The starting design is a nanobody modelled against the sulfur relay protein TusB/DsrH from Spongiibacter. No binding was measured: all structures and effects described here come from computational prediction.

Target sequence: MTLHILQTRQSLQRALPAIAAEDCLLLLADACYLALSDTLPKSHSVYALTDDAILRGITLPDTISGIDMAEFVELSGQHTHSASW

Starting design: QVQLVESGGGSVQAGGSLRLSCAASGYTSSIQIVGWFRQAPGKEREGVAALFTLISRTYYADSVKGRFTVSLDNAKNTVYLQMNSLKPEDTALYYCAAALKAGNAWDRPDYYDYWGQGTQVTVSA

Structure prediction before any mutation:
């Protein structure tokens, strides 16, 4: 189970071939703008760092769980692998 | 496929305690949120409590906060609802539910993918 950490709008395109069925996505920084588009995989859980979304004026949809830094650390620890894109 | 089986329901006097169990089986590694719901006769199903399986976040309805505690035993694939200081108003059929996707709508039944059959809790005055 891999946590895919997306940091830019282009990160999703690079990560897509590596996303397996049990994997989760985390939106950081400018990747939070992906929450406004219809490009995220609907079959996977998507998290976003709440502070990064707030700084960009983004209201996260109900389908994305906003998390804080402590929860990010917990989420990373529950995955056997993490990958940054 | 995920199957959920509730147990631990019963009758107690007001002020008493019960612990409900929700045993999950099948493809349980994909579960992101487990929620407890209840439905009293003539009322709509309402969210009671929920937890995320991958982070330490829990939610409670205001009516149960401080009295109910939700917890997870990963080794047994079981979620518990500890219900203390029970009131007659807590009388209901209690359901557990599992969502395969994380989200913010913990108390909305339509965000949950799998449901148990329910266990009855009756609290007498």
């Amino acid at each position: 189970m891999t946590l895919h950490i997306l940091q830019t709008r282009q990160s999703l395109q690079r990560a897509l071939p590596a996303i397996a069925a049990e994997d989760c996505l985390l939106l950081l920084a400018d990747a939070c703008y992906l929450a406004l588009s219809d490009t995220l995989p609907k079959s996977h859980s998507v998290y976003a760092l709440t502070d990064d979304a707030i700084l960009r004026g983004i209201t996260l949809p109900d389908t994305i769980s906003g998390i804080d830094m402590a929860e990010f650390v917990e989420l990373s620890g529950q995955h056997t692998h993490s990958a940054s894109w | 496929q995920v199957q959920l089986v509730e147990s631990g329901g019963g009758s107690v006097q007001a002020g008493g305690s019960l612990r409900l169990s929700c045993a999950a089986s099948g493809y349980t590694s994909s579960i992101q949120i487990v929620g407890w719901f209840r439905q009293a006769p003539g009322k709509e199903r309402e969210g009671v409590a929920a937890l995320f399986t991958l982070i330490s976040r829990t939610y409670y309805a205001d009516s149960v906060k401080g009295r109910f505690t939700v917890s997870l035993d990963n080794a047994k694939n079981t979620v518990y609802l500890q219900m203390n200081s029970l009131k007659p108003e807590d009388t209901a059929l209690y359901y557990c539910a599992a969502a395969l996707k994380a989200g913010n709508a913990w108390d909305r039944p339509d965000y949950y993918d799998y449901w148990g059959q329910g266990t009855q809790v009756t609290v007498s005055a």

Numbering is sequential along each chain and follows no antibody scheme. In the binder's CDR2, F52 lies on target strand residues Y47 and S65, while L54, I55, S56 and R57 meet a target helix bearing E71, E74, L75 and Q78. CDR3 residues K101 to N104 hydrogen-bond to the target's K42–S45 and D62–S65 segments. In CDR1, Y27 reaches target E22, and Q32 meets target S45 and Y47. Each mutant is made from, and compared with, the best design so far, called the template.

## Mutant 1: K101→T

The K101→T variant should bind the target about as well as the template. In CDR3, lysine hydrogen-bonds to the backbone of target K42 and rests on S43, whereas threonine only grazes this segment. The lysine contacts appear dispensable, but the template keeps K101.

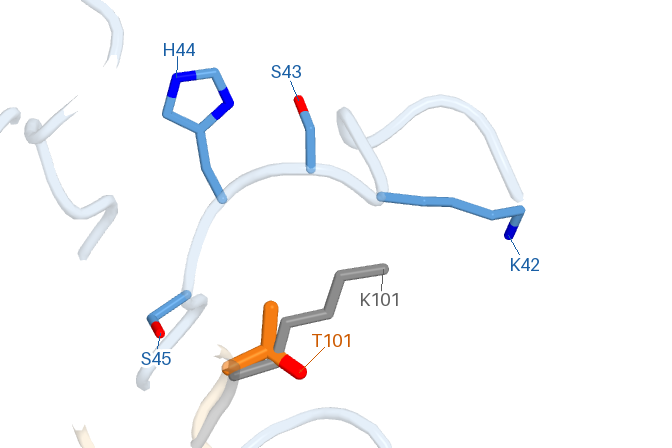
K101→T beside target K42, S43, H44 and S45, with the old side chain gray, the new one orange and target residues blue. The close-ups each come from a single predicted structure, whose polar contacts are dashed; some don't hold up in repeat predictions, and the text doesn't count them.

## Mutant 2: L54→H

The predicted grip of the L54→H variant on the target loosens. This CDR2 leucine touches target M1, L75 and Q78, and histidine retains only Q78. Although binder I55 gains contact with target E74, a polar ring seems a poor substitute beside the nonpolar methionine and leucine.

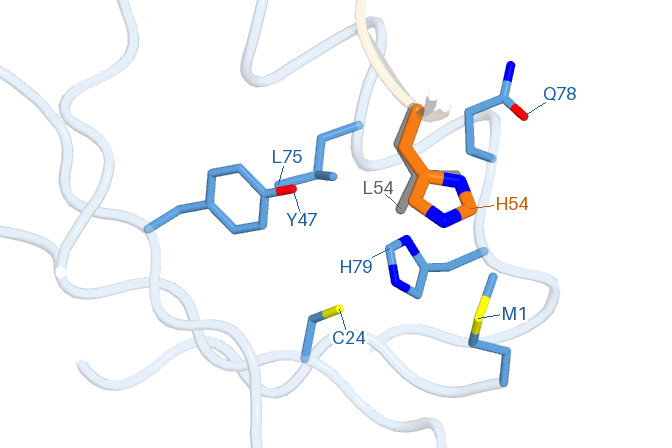
L54→H with target M1, L75, Q78 and neighboring residues.

## Mutant 3: S56→L

For S56→L, the predicted call is worse. Serine in CDR2 hydrogen-bonds to target E74 through both its backbone and its side chain. The mutant cannot be placed reliably, so its contacts are unknown, but losing the hydroxyl and adding nonpolar bulk beside a carboxylate is a plausible cause.

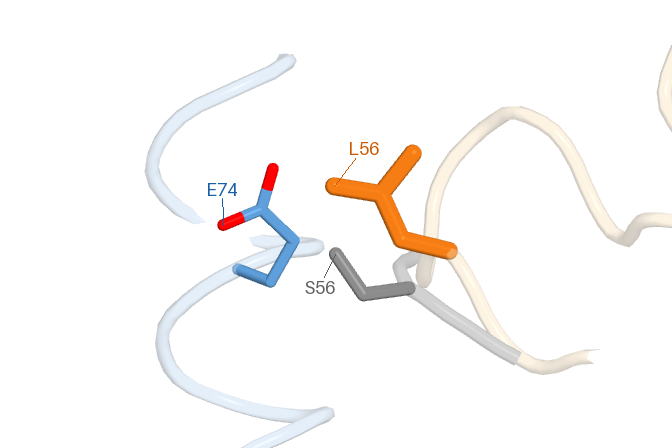
S56→L beside target E74.

## Mutant 4: I55→H + S56→N + A102→L

This variant should bind the target far less tightly than the template. Beforehand, binder I55 rests on target E71 and L75, binder S56 bonds to target E74, and binder A102 lies against target Y47 with its backbone bonded to S45. No dependable binding arrangement emerges afterward. Added polarity at 55 or crowding at 56 or 102 could contribute, but this mutant cannot separate them.

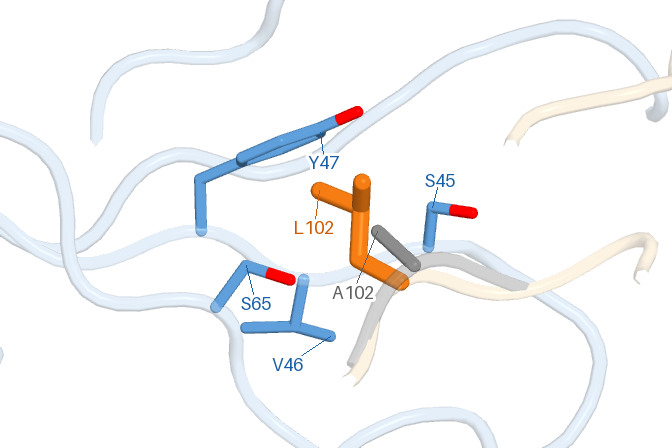
A102→L, with the variant laid onto the template's pose, beside target S45, V46, Y47 and S65.

## Mutant 5: F52→I

The modelled grip of the F52→I variant weakens. Phenylalanine lies against target Y47 and S65, which isoleucine scarcely reaches. New contacts from binder I55 to target E74 and binder K101 to target H44 do not compensate. The broad aromatic ring probably covers this strand surface better than a shorter, branched side chain.

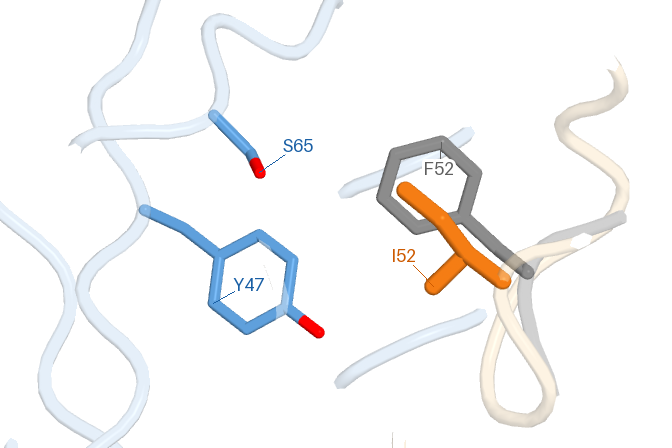
F52→I beside target Y47 and S65.

## Mutant 6: I55→V

The computed call on I55→V is worse. Valine touches the same target helix residues as isoleucine, E71 and L75, so the contacts do not explain the loss. With one carbon fewer, it may fill the space less completely.

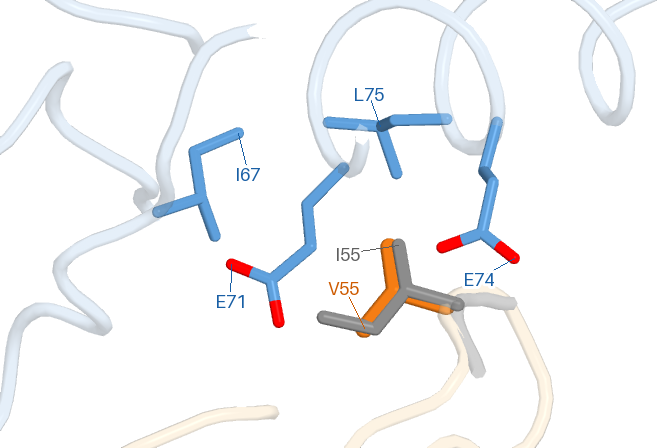
I55→V with target I67, E71, E74 and L75.

## Mutant 7: R57→Y

The R57→Y variant is expected to bind much less tightly than the template. Arginine in CDR2 forms a salt bridge with target E71 and a hydrogen bond to the G66 backbone. With tyrosine, the binder's placement becomes uncertain. A bulky, rigid ring may be unable to fit where the flexible arginine reaches these polar partners.

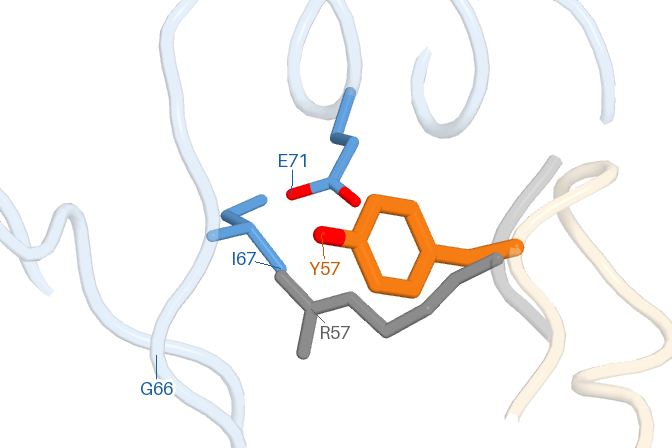
R57→Y, with the variant laid onto the template's pose, beside target G66, I67 and E71.

## Mutant 8: Y111→L

The predicted grip of the Y111→L variant neither tightens nor loosens appreciably. Neither residue at this CDR3 position makes a persistent contact with the target, which is consistent with the lack of effect. The template keeps tyrosine.

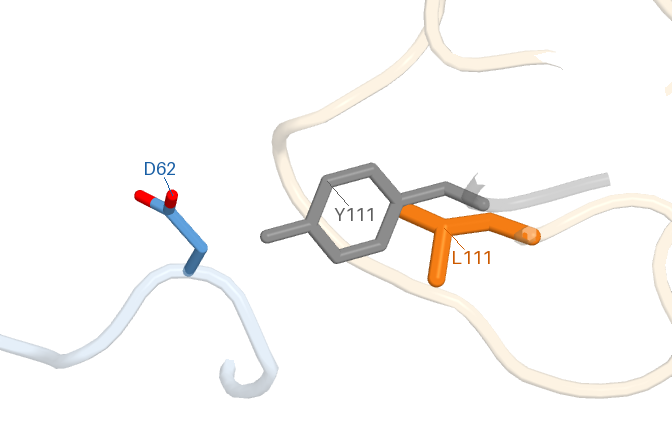
Y111→L with target D62.

## Mutant 9: Q32→V + I55→Y + Y111→R

For this combination, the predicted call is no real difference. Binder Y55 spreads over target Y47, I67, E71 and E74, giving up L75. Meanwhile, V32 lacks glutamine's hydrogen bond to target Y47, binder F52 leaves target Y47 and S65, and binder L54 leaves target M1. Binder R111 finds no lasting partner. Gains and losses may cancel, and the starting design remains the template.

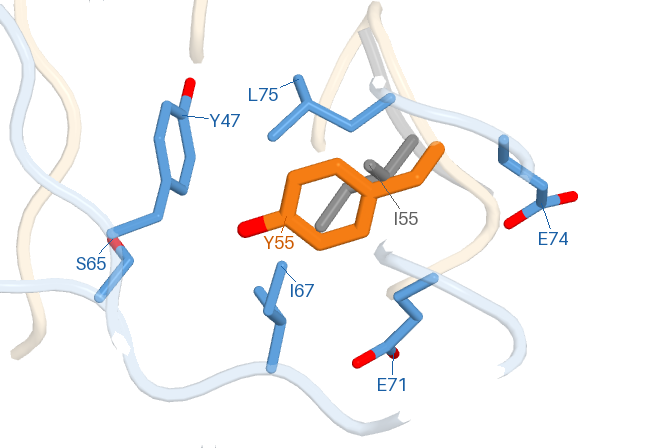
I55→Y with target Y47, S65, I67, E71, E74 and L75.

## Mutant 10: Q32→H

The Q32→H variant should bind the target more tightly than the template. In CDR1, histidine stays against target S45 but drops the hydrogen bond to Y47, while binder K101 gains contact with target H44. The ring may seat better on the strand, though the contacts offer only a partial explanation. H32 is carried forward.

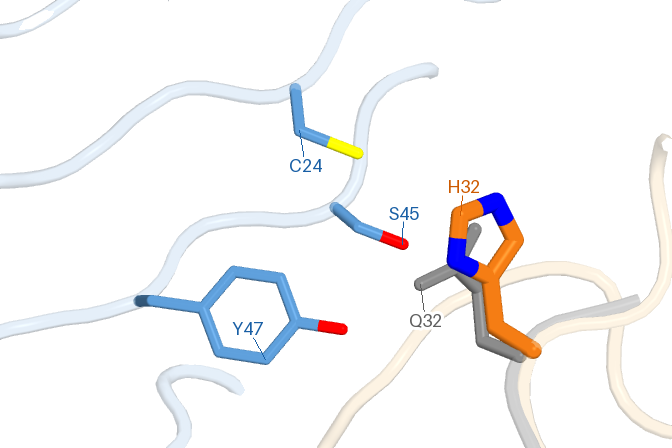
Q32→H with target C24, S45 and Y47.

## Mutant 11: K101→R

The modelled grip of the K101→R variant is essentially unchanged. Arginine preserves the positive charge and the hydrogen bond to the target K42 backbone, leaning on K42 instead of S43 and H44. This looks like an even exchange, and lysine stays in the template.

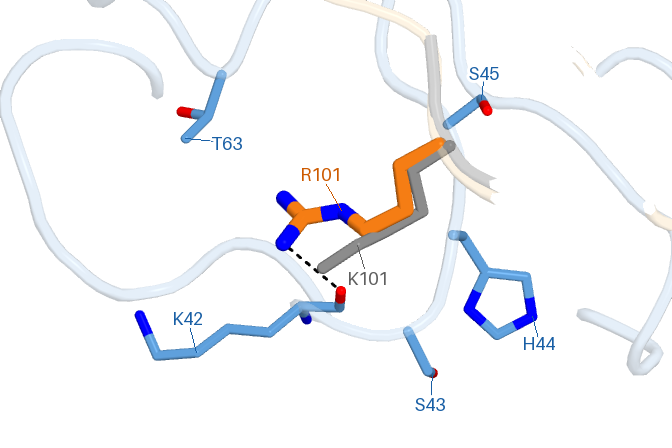
K101→R with target K42, S43, H44, S45 and T63.

## Mutant 12: K101→E

The computed call on K101→E is worse. Glutamate cannot donate lysine's hydrogen bond to the target K42 backbone and only brushes K42 and S45. Threonine loses that bond without penalty, so the negative charge is the likelier problem, perhaps because it faces backbone carbonyl oxygens.

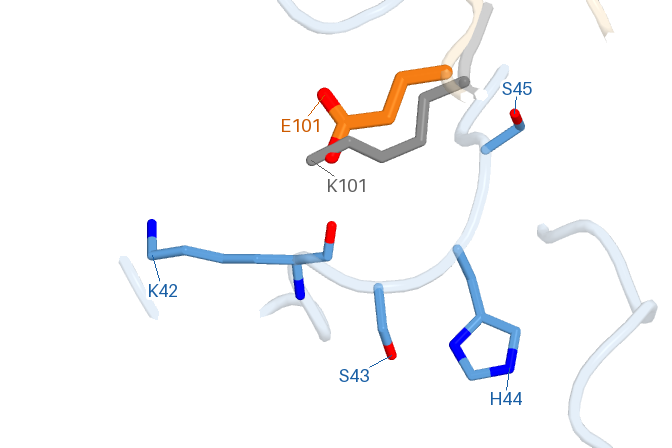
K101→E with target K42, S43, H44 and S45.

## Mutant 13: R57→S

The R57→S variant should bind about as well as the template. Serine replaces the salt bridge to target E71 with a hydrogen bond, and binder N104 takes over bonding to the target G66 backbone. Binder I55 gains target I67, binder S56 trades its backbone bond to target E74 for packing, and binder F52 loses its contacts. The interface apparently can adjust around a small polar residue here, unlike tyrosine. The template retains R57.

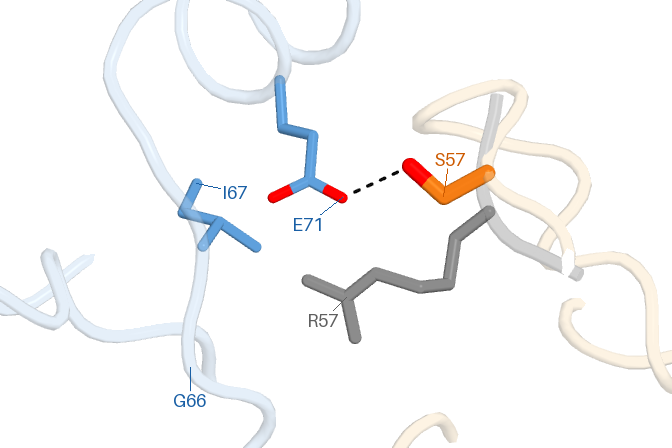
R57→S with target G66, I67 and E71.

## Mutant 14: I55→H

The predicted grip of the I55→H variant loosens sharply. Isoleucine rests on target E71 and L75, whereas the mutant has no trustworthy placement. Size alone is an unlikely cause, since tyrosine is tolerated in mutant 9, albeit with other mutations. Histidine may be too polar for this patch, and could by itself account for the loss in mutant 4.

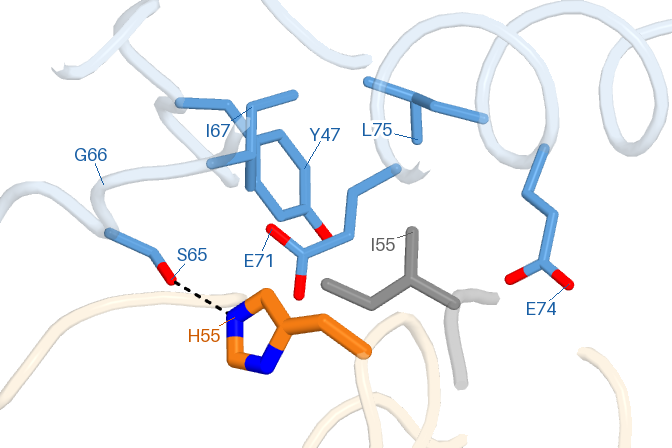
I55→H with target Y47, I67, E71, E74, L75 and neighboring residues.

## Mutant 15: G103→N

For G103→N, the predicted call is better. The CDR3 glycine's backbone hydrogen bond to target S65 disappears, and asparagine only skims target D62, T63 and S65. Elsewhere, binder N104 settles against target D62, and binder Y27 bonds to and rests on target E22, a pairing that comes and goes between designs. Asparagine's own contacts do not explain the gain, which may reflect a shift in the loop. N103 joins H32 in the template.

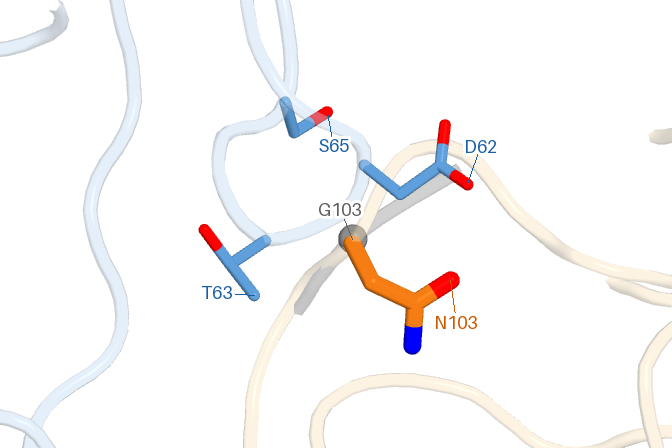
G103→N with target D62, T63 and S65.

## Mutant 16: N103→P + A105→I + Y111→L

This variant should bind the target less tightly than the template, in which binder A105 and Y111 now both lie against target D62. Isoleucine keeps that contact, but leucine hardly reaches target D62 or T63. Proline restores the backbone bond to target S65, and binder H32, K101 and A102 gain contacts with target Y47, K42 and S65, respectively. Added contacts thus need not improve a design. Loop strain or loss of the aromatic ring could matter, but no mutation is isolated.

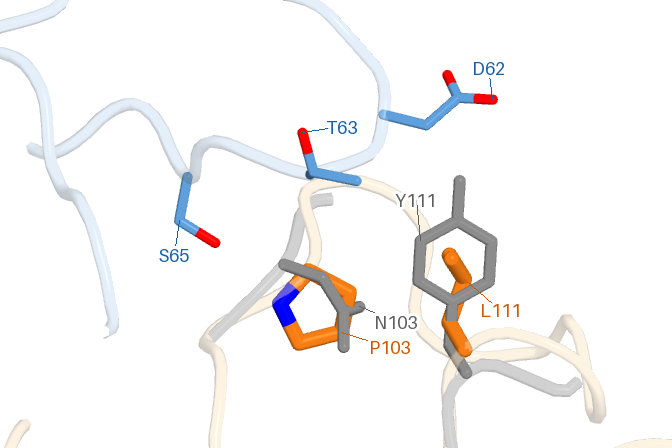
N103→P + Y111→L with target D62, T63 and S65.

## Mutant 17: L54→N

The modelled grip of the L54→N variant slackens. Like histidine, asparagine keeps target Q78 but loses M1 and L75, and binder Y27 also parts from target E22. The agreement between these polar replacements suggests that position 54 needs a nonpolar side chain.

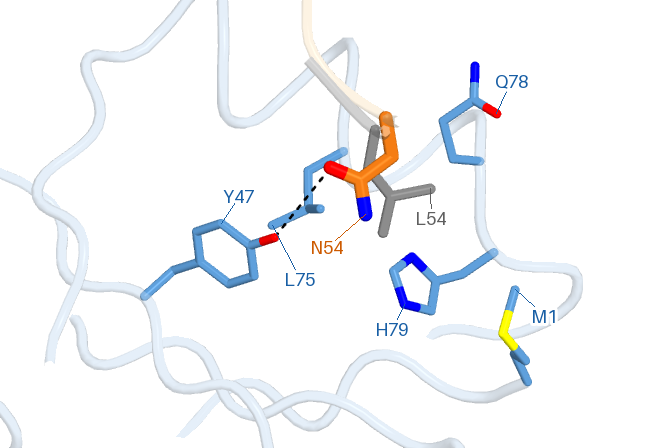
L54→N with target M1, Y47, L75, Q78 and H79.

## Mutant 18: R57→K + K101→R + Y111→F

The computed call on this combination is better. Binder K57 keeps the bond to the target G66 backbone and the salt bridge to E71, and also lies against E71. Binder R101 retains the bond to target K42 and touches S43 as well as H44. Binder F111, lacking tyrosine's hydroxyl, covers target T63 in addition to D62. Elsewhere, binder I55 gains target E74, while binder Y27 loses target E22. These conservative mutations may refine the fit, but none can be credited alone, and all are carried forward.

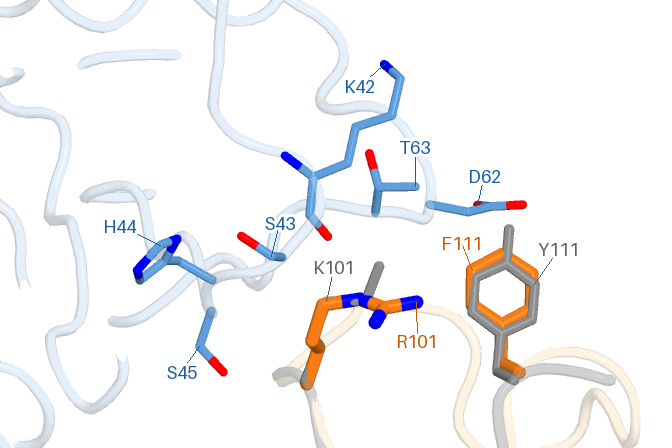
K101→R + Y111→F with target K42, S43, H44, S45, D62 and T63.

## The final design and what the target favors

The best design is mutant 18, which carries Q32→H + R57→K + K101→R + G103→N + Y111→F. It is predicted to bind far better than the starting design, and its interface is modelled with confidence.

Final sequence: QVQLVESGGGSVQAGGSLRLSCAASGYTSSIHIVGWFRQAPGKEREGVAALFTLISKTYYADSVKGRFTVSLDNAKNTVYLQMNSLKPEDTALYYCAAALRANNAWDRPDFYDYWGQGTQVTVSA

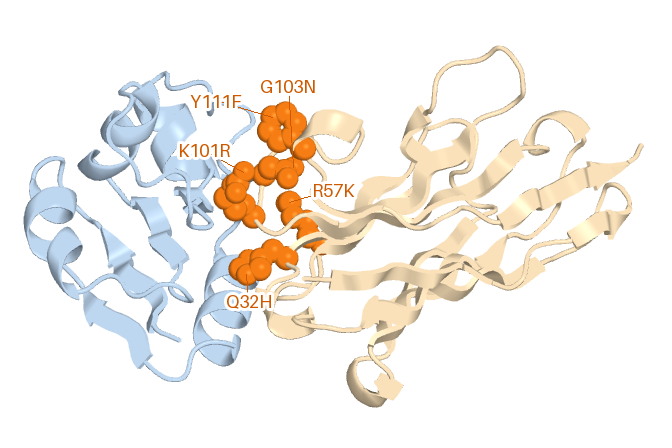
The whole final complex, with the target pale blue, the binder pale orange and side chains that differ from the start as orange spheres.

The predictions favor a CDR2 with a hydrophobic center: aromatic F52 on target Y47 and S65, nonpolar L54 on target L75 and Q78, and I55 along target E71, E74 and L75. Beside it, they favor polar partners for the helix's glutamates, with a small serine at 56 for E74 and lysine or arginine at 57 for E71, although serine is tolerated there too.

In the other binder loops, they favor histidine at 32 against target S45, lysine or arginine at 101 near the target K42 backbone (threonine also serves), and asparagine over glycine at 103. The best design also keeps the small A102 against target Y47 and gathers N104, A105 and aromatic F111 around target D62, though their separate contributions are unresolved.

The predictions disfavor smaller aliphatic residues at binder positions 52 and 55, polar residues at 54, leucine at 56 and negative charge at 101. Among single mutations, histidine at 55 and tyrosine at 57 carry the largest predicted costs.